# Substitutions in a minibinder against a CheW-like protein

The target is a CheW-like domain-containing protein from Acinetobacter gerneri.

Target sequence: MNNLIFNQNDHHELQHLITASSGLVDAYMIECFENIPMLLPQNIILSAIDCETDAKLIYWHDQPLAVYPIHHPNRKKGVALVIEAENQSDRFVLLCDAMPKAVRIRISELVDDLEQELSPHIYQVVRFMEQLYQIPDLDTIQAIAQKSKIPA

Starting binder: QRFRIFIRFFRRISRRSFERLIRKVLEKLEESDGDDSDEAEELLSILESMYPAFFGDDDFEEFILQIRRQ

Every structure and every effect on binding described here is computed, not measured.

## 1. R2K+F18L

Binder R2 makes backbone hydrogen bonds to target D112 and Q124, and binder F18 rests against target L17. What does R2K+F18L do?

Prediction: The candidate ranks about the same, so the starting design remains the incumbent. Binder L18 keeps the contact, while K2 finds no steady partner. The arginine's bonds therefore seem dispensable.

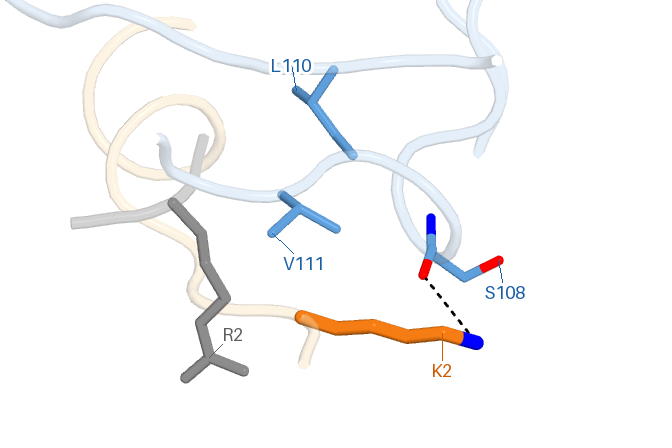
R2K near target S108, L110 and V111, with the old binder overlaid on the new pose (old side chain gray, new orange, target blue). In every panel, a dashed line is a polar contact in that particular model; only those that persist from model to model count as bonds in the text.

## 2. Q1S+F3S

In the binder's opening loop, Q1 grazes target D112, while F3 touches target I107 and L110 and bonds through its backbone to D112. How does Q1S+F3S fare?

Prediction: Predicted affinity is higher, making this the incumbent. Binder S3 touches target L110 and V111, pairs backbones with L110 and hydrogen-bonds to D112. A small polar residue may let the loops lie together, although the barely engaged S1 could also contribute.

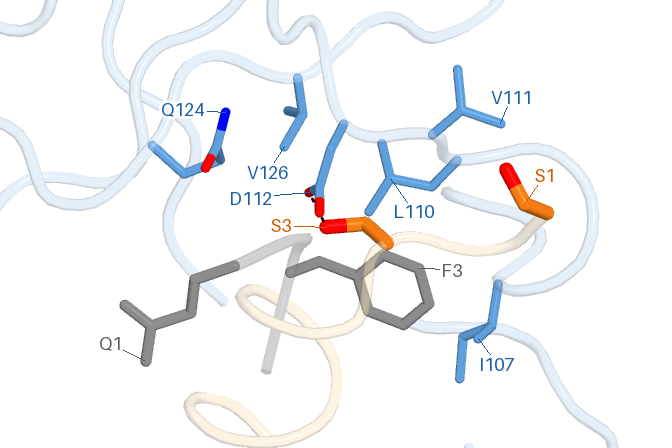
Q1S+F3S beside target L110, V111 and D112.

## 3. F6W+K24Y

On the binder's first helix, F6 nestles among target V25, L110 and I135, and K24 forms a salt bridge with target D10. What follows from F6W+K24Y?

Prediction: This is a far poorer predicted binder and is dropped. It cannot be placed reliably, so its contacts are unknown. Tryptophan may crowd the hydrophobic site, and tyrosine lacks the charge for a salt bridge.

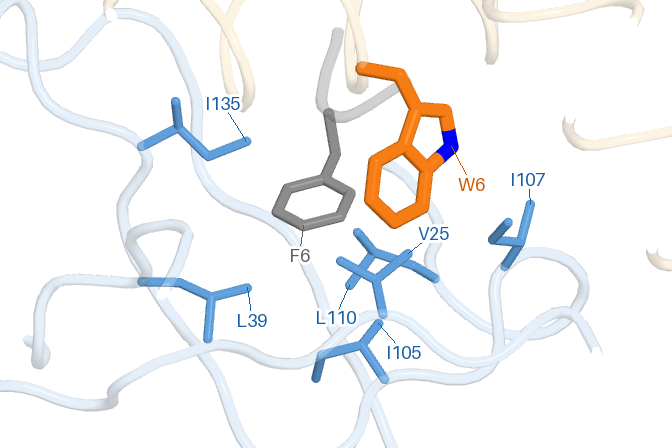
F6W among target V25, L110 and I135.

## 4. R2P

Binder loop residue R2 now lies against target I107 and S108. Does R2P change the ranking?

Prediction: It ranks higher and is carried forward. Proline keeps the contact with target S108, while binder I5 reaches target Y123 and binder F10 reaches target I107. Its ring may stiffen the loop in a useful shape.

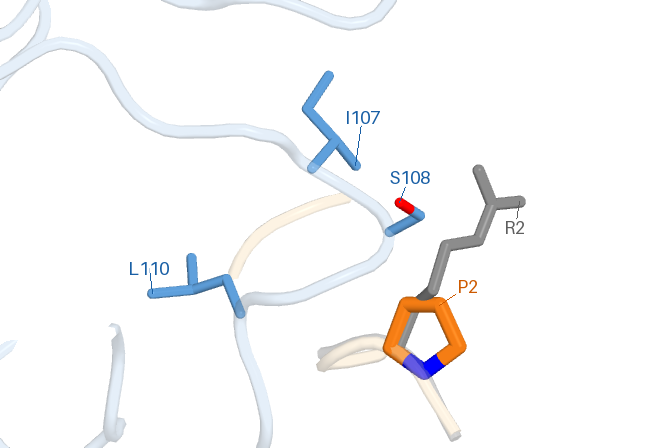
R2P beside target I107, S108 and L110.

## 5. I13M+F54Q

Binder I13 meets target P41 and I44, while F54, on the binder's second helix, covers target L17, A20 and S21. How does I13M+F54Q compare?

Prediction: Predicted affinity is far lower, no dependable pose emerges, and the incumbent stays. Polar glutamine may suit the largely nonpolar patch poorly, or flexible methionine may fit less snugly than isoleucine.

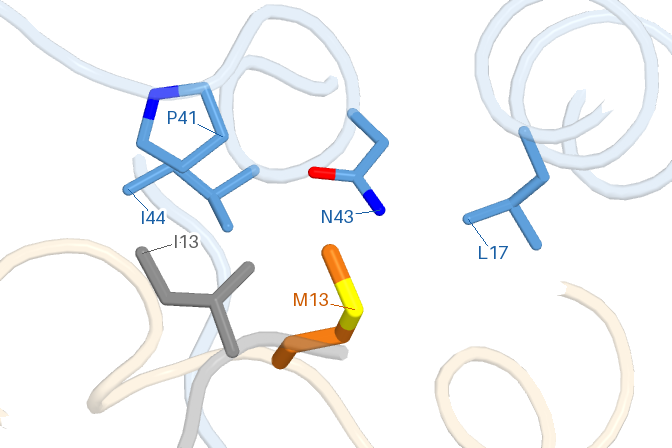
I13M near target P41 and I44.

## 6. R12K+S17I+D36E

Binder R12 pairs with target D139. Binder S17 hydrogen-bonds to target E13 and N43 and touches L17, while binder D36 brushes target I5. Where does R12K+S17I+D36E rank?

Prediction: It ranks higher and becomes the incumbent. Binder K12 retains the salt bridge, I17 fits against target E13, H16, L17 and N43, and binder E36 reaches target L4. Fuller packing may outweigh serine's lost hydrogen bonds, but no substitution is tested alone.

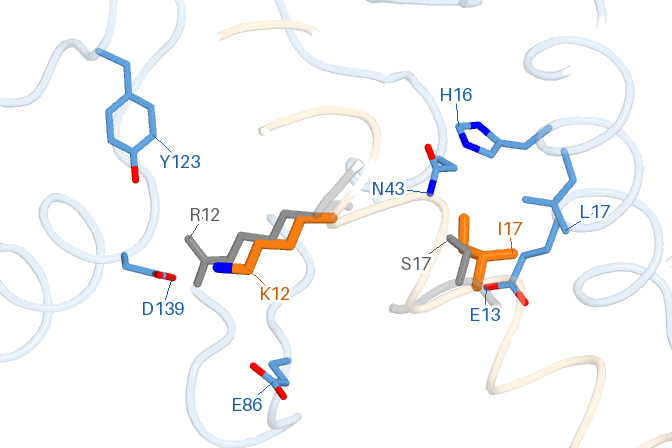
R12K+S17I with target E13, H16, L17, N43 and D139.

## 7. I5V+L43F

Binder I5 touches target Y123 and Q124, and binder L43, on the second helix, touches target N2, I5 and F6. What is expected of I5V+L43F?

Prediction: It is a poorer predicted binder and is set aside. Valine keeps the same partners, while phenylalanine meets target F6 and L14. Binder L21 loses target F6, and binder E39 loses its bond to target N3, suggesting that the ring disturbs its neighbors.

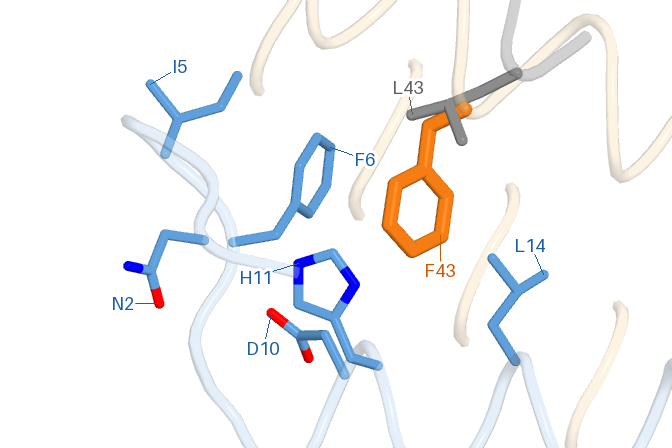
L43F near target I5, F6 and L14.

## 8. K28F+L43T

Binder K28, on the first helix, leans on target I5, which binder L43 also touches. What happens with K28F+L43T?

Prediction: The candidate ranks lower, leaving the incumbent in place. Phenylalanine contacts target L4 and I5, but threonine retains only target F6. The smaller, more polar residue may cover the target's N-terminal segment less well.

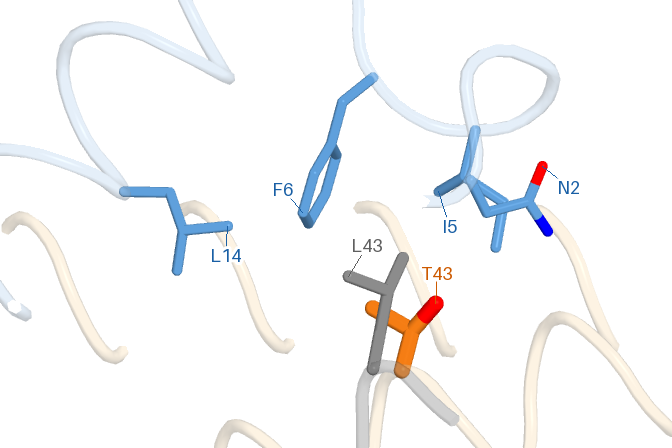
L43T near target N2, I5 and F6.

## 9. S3I+I17H+L21H

Binder S3 bonds to target L110 and D112. On the binder's first helix, I17 contacts target E13, H16, L17 and N43, and L21 contacts target F6, D10, E13 and L14. How does S3I+I17H+L21H do?

Prediction: Predicted affinity is much lower, so nothing is kept. Binder I3 loses the backbone pairing with target L110, and binder H17 touches only target E13. Binder H21 hydrogen-bonds to that glutamate but leaves target L14. Weaker loop pairing and reduced helix packing could both matter.

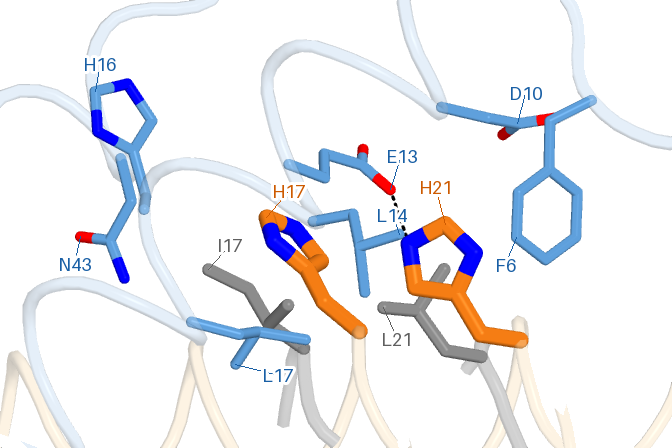
I17H+L21H facing target E13, L14, H16 and L17.

## 10. F6Q

Binder F6 sits against target V25, L110 and I135. What does F6Q do on its own?

Prediction: It ranks lower and is discarded. Glutamine touches target L110 and V126 and makes a backbone hydrogen bond to Q124, but binder S3 loses its bonds to the target. Phenylalanine probably fills this hydrophobic site better and steadies the nearby loop.

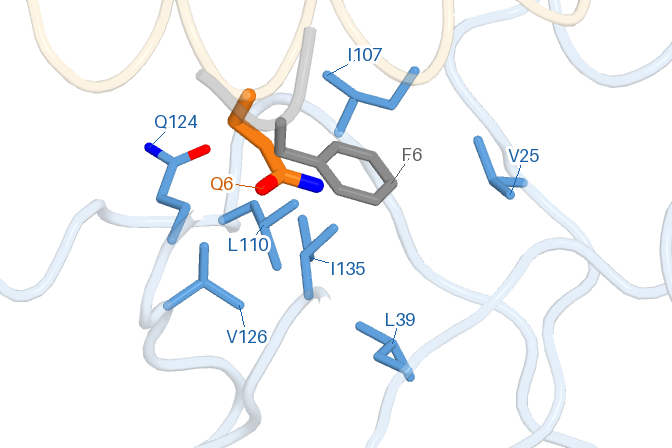
F6Q among target V25, L110, Q124, V126 and I135.

## 11. E39D+A40Y

On the binder's second helix, E39 hydrogen-bonds to the backbone of target N3, L4 and I5, and A40 just reaches target I5. What is the effect of E39D+A40Y?

Prediction: Predicted affinity is lower, and the incumbent holds. Tyrosine lies against target I5, but aspartate makes no lasting contact. Its shorter reach, the neighboring tyrosine's bulk, or both may be responsible.

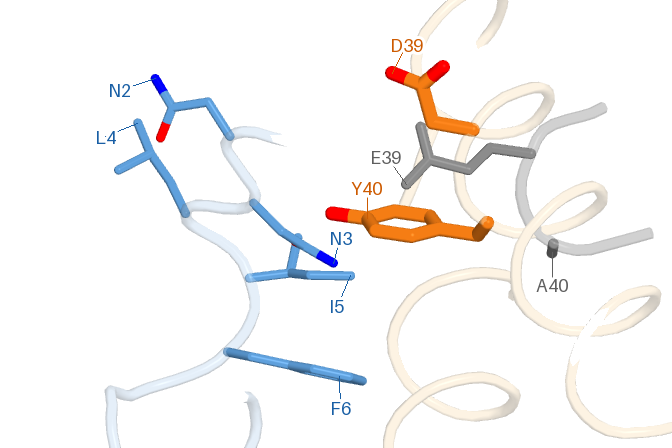
E39D+A40Y beside target N3, L4 and I5.

## 12. R20K+E39D+L43Q

Binder R20 forms a salt bridge with target E13, while binder E39 and L43 hold the target's stretch from N2 to F6. Where does R20K+E39D+L43Q land?

Prediction: It is a poorer predicted binder and is not adopted. Lysine pairs with target D10 and E13, aspartate bonds to the backbone of target L4 and I5, and glutamine bonds to target N3. These plausible contacts do not readily explain the decline.

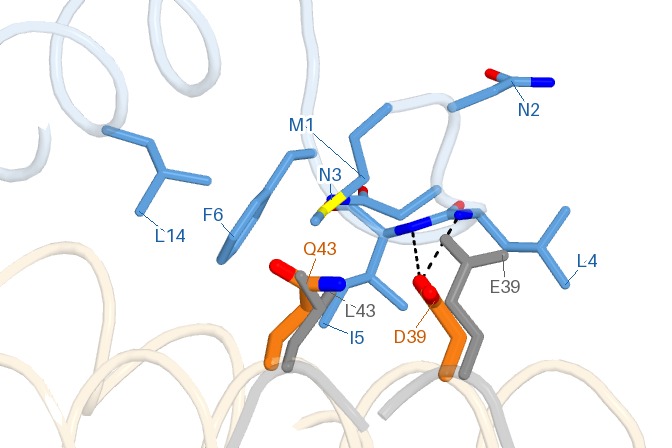
E39D+L43Q along target N3, L4, I5 and F6.

## 13. K24S+M50Y

Binder K24 touches target F6 and pairs with D10, while binder M50, on the second helix, lies on target L17 and I18. What comes of K24S+M50Y?

Prediction: It ranks far lower and is dropped, with no trustworthy pose to inspect. Serine cannot keep the salt bridge, and tyrosine may not fit where flexible methionine does.

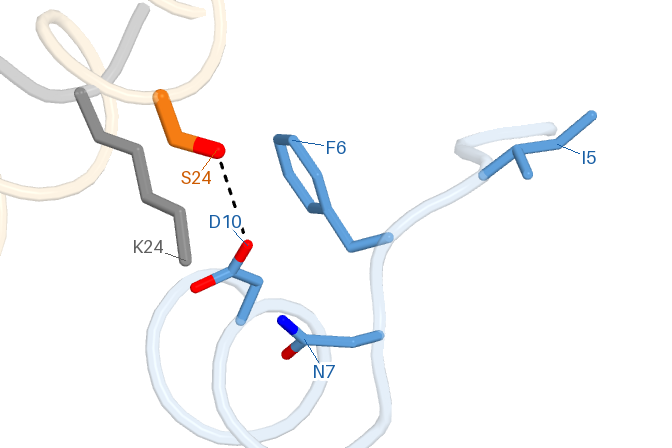
K24S near target F6 and D10.

## 14. F10L+F54L

Binder F10, on the first helix, contacts target H16, A20, V25, P41 and I107, and binder F54 contacts target L17 and A20. How does F10L+F54L fare?

Prediction: This better predicted binder takes over as incumbent. Binder L10 keeps only target V25 and I107, while binder L54 adds target S21. Leucines may let the helices settle more comfortably while staying hydrophobic, though the contacts alone do not explain the gain.

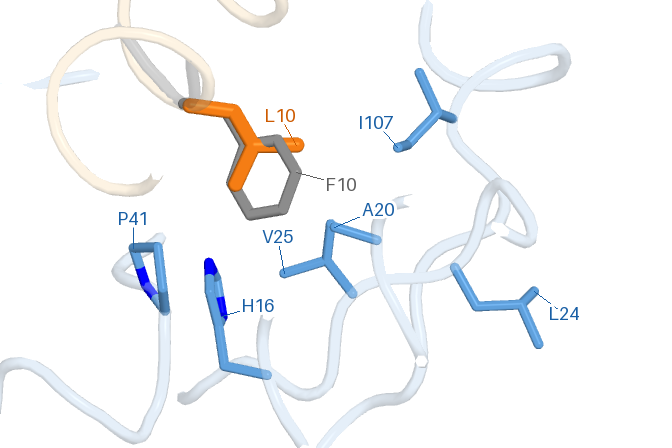
F10L among target H16, A20, V25, P41 and I107.

## 15. A53I

Binder A53, on the second helix, touches target S21. Does A53I matter?

Prediction: Predicted affinity is essentially unchanged, so alanine stays. Isoleucine still meets only target S21, suggesting that its extra bulk finds little to cover.

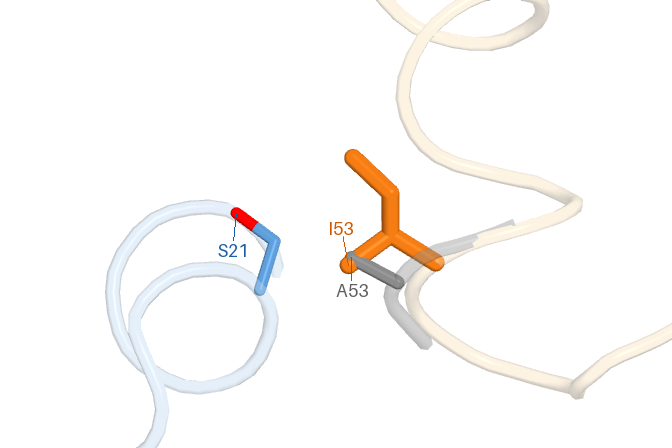
A53I beside target S21.

## 16. S14H

Binder S14, on the first helix, hydrogen-bonds to target H16. What does S14H bring?

Prediction: It ranks about level with the incumbent, which is retained. Histidine gives up the bond and touches target L17 instead, perhaps an even trade.

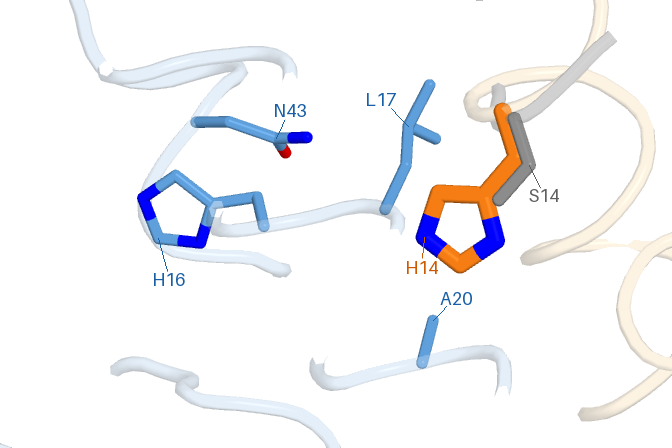
S14H near target H16 and L17.

## What the predictions favor

The best design is candidate 14, which carries Q1S+R2P+F3S+F10L+R12K+S17I+D36E+F54L and ranks far higher than the start.

Final binder: SPSRIFIRFLRKISRRIFERLIRKVLEKLEESDGDESDEAEELLSILESMYPALFGDDDFEEFILQIRRQ

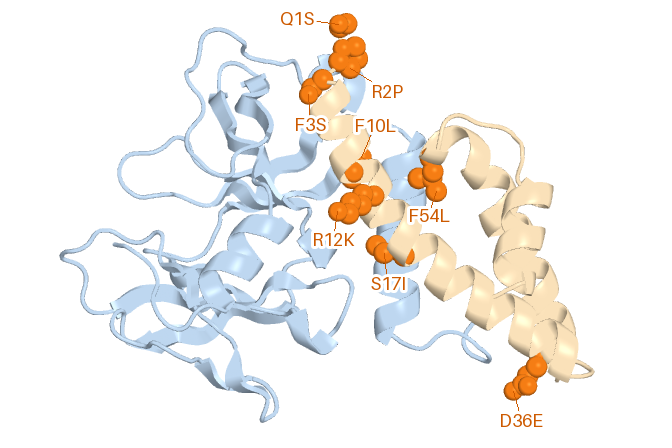
The final complex, with the target pale blue, the binder pale orange and side chains that differ from the start as orange spheres.

In the binder's opening loop, the predictions favor proline at position 2 and a small hydrogen-bonding serine at 3, beside target L110 and D112. Along the first helix they favor a hydrophobic face of F6, L10, I13, I17 and L21, edged by positive residues at 12, 20 and 24 that pair with target D139, E13 and D10. On the second helix, binder E39 and L43 hold the target's N-terminal segment through hydrogen bonds to its backbone and nonpolar packing, while binder M50 and L54 cover the patch around target L17.

The clearest thing to avoid is glutamine at binder position 6. Lower-ranking candidates also carry tryptophan at 6, histidines at 17 and 21, uncharged residues at 24, aspartate at 39, aromatic or polar residues at 43, or glutamine at 54, though each of these warnings rests on combined substitutions.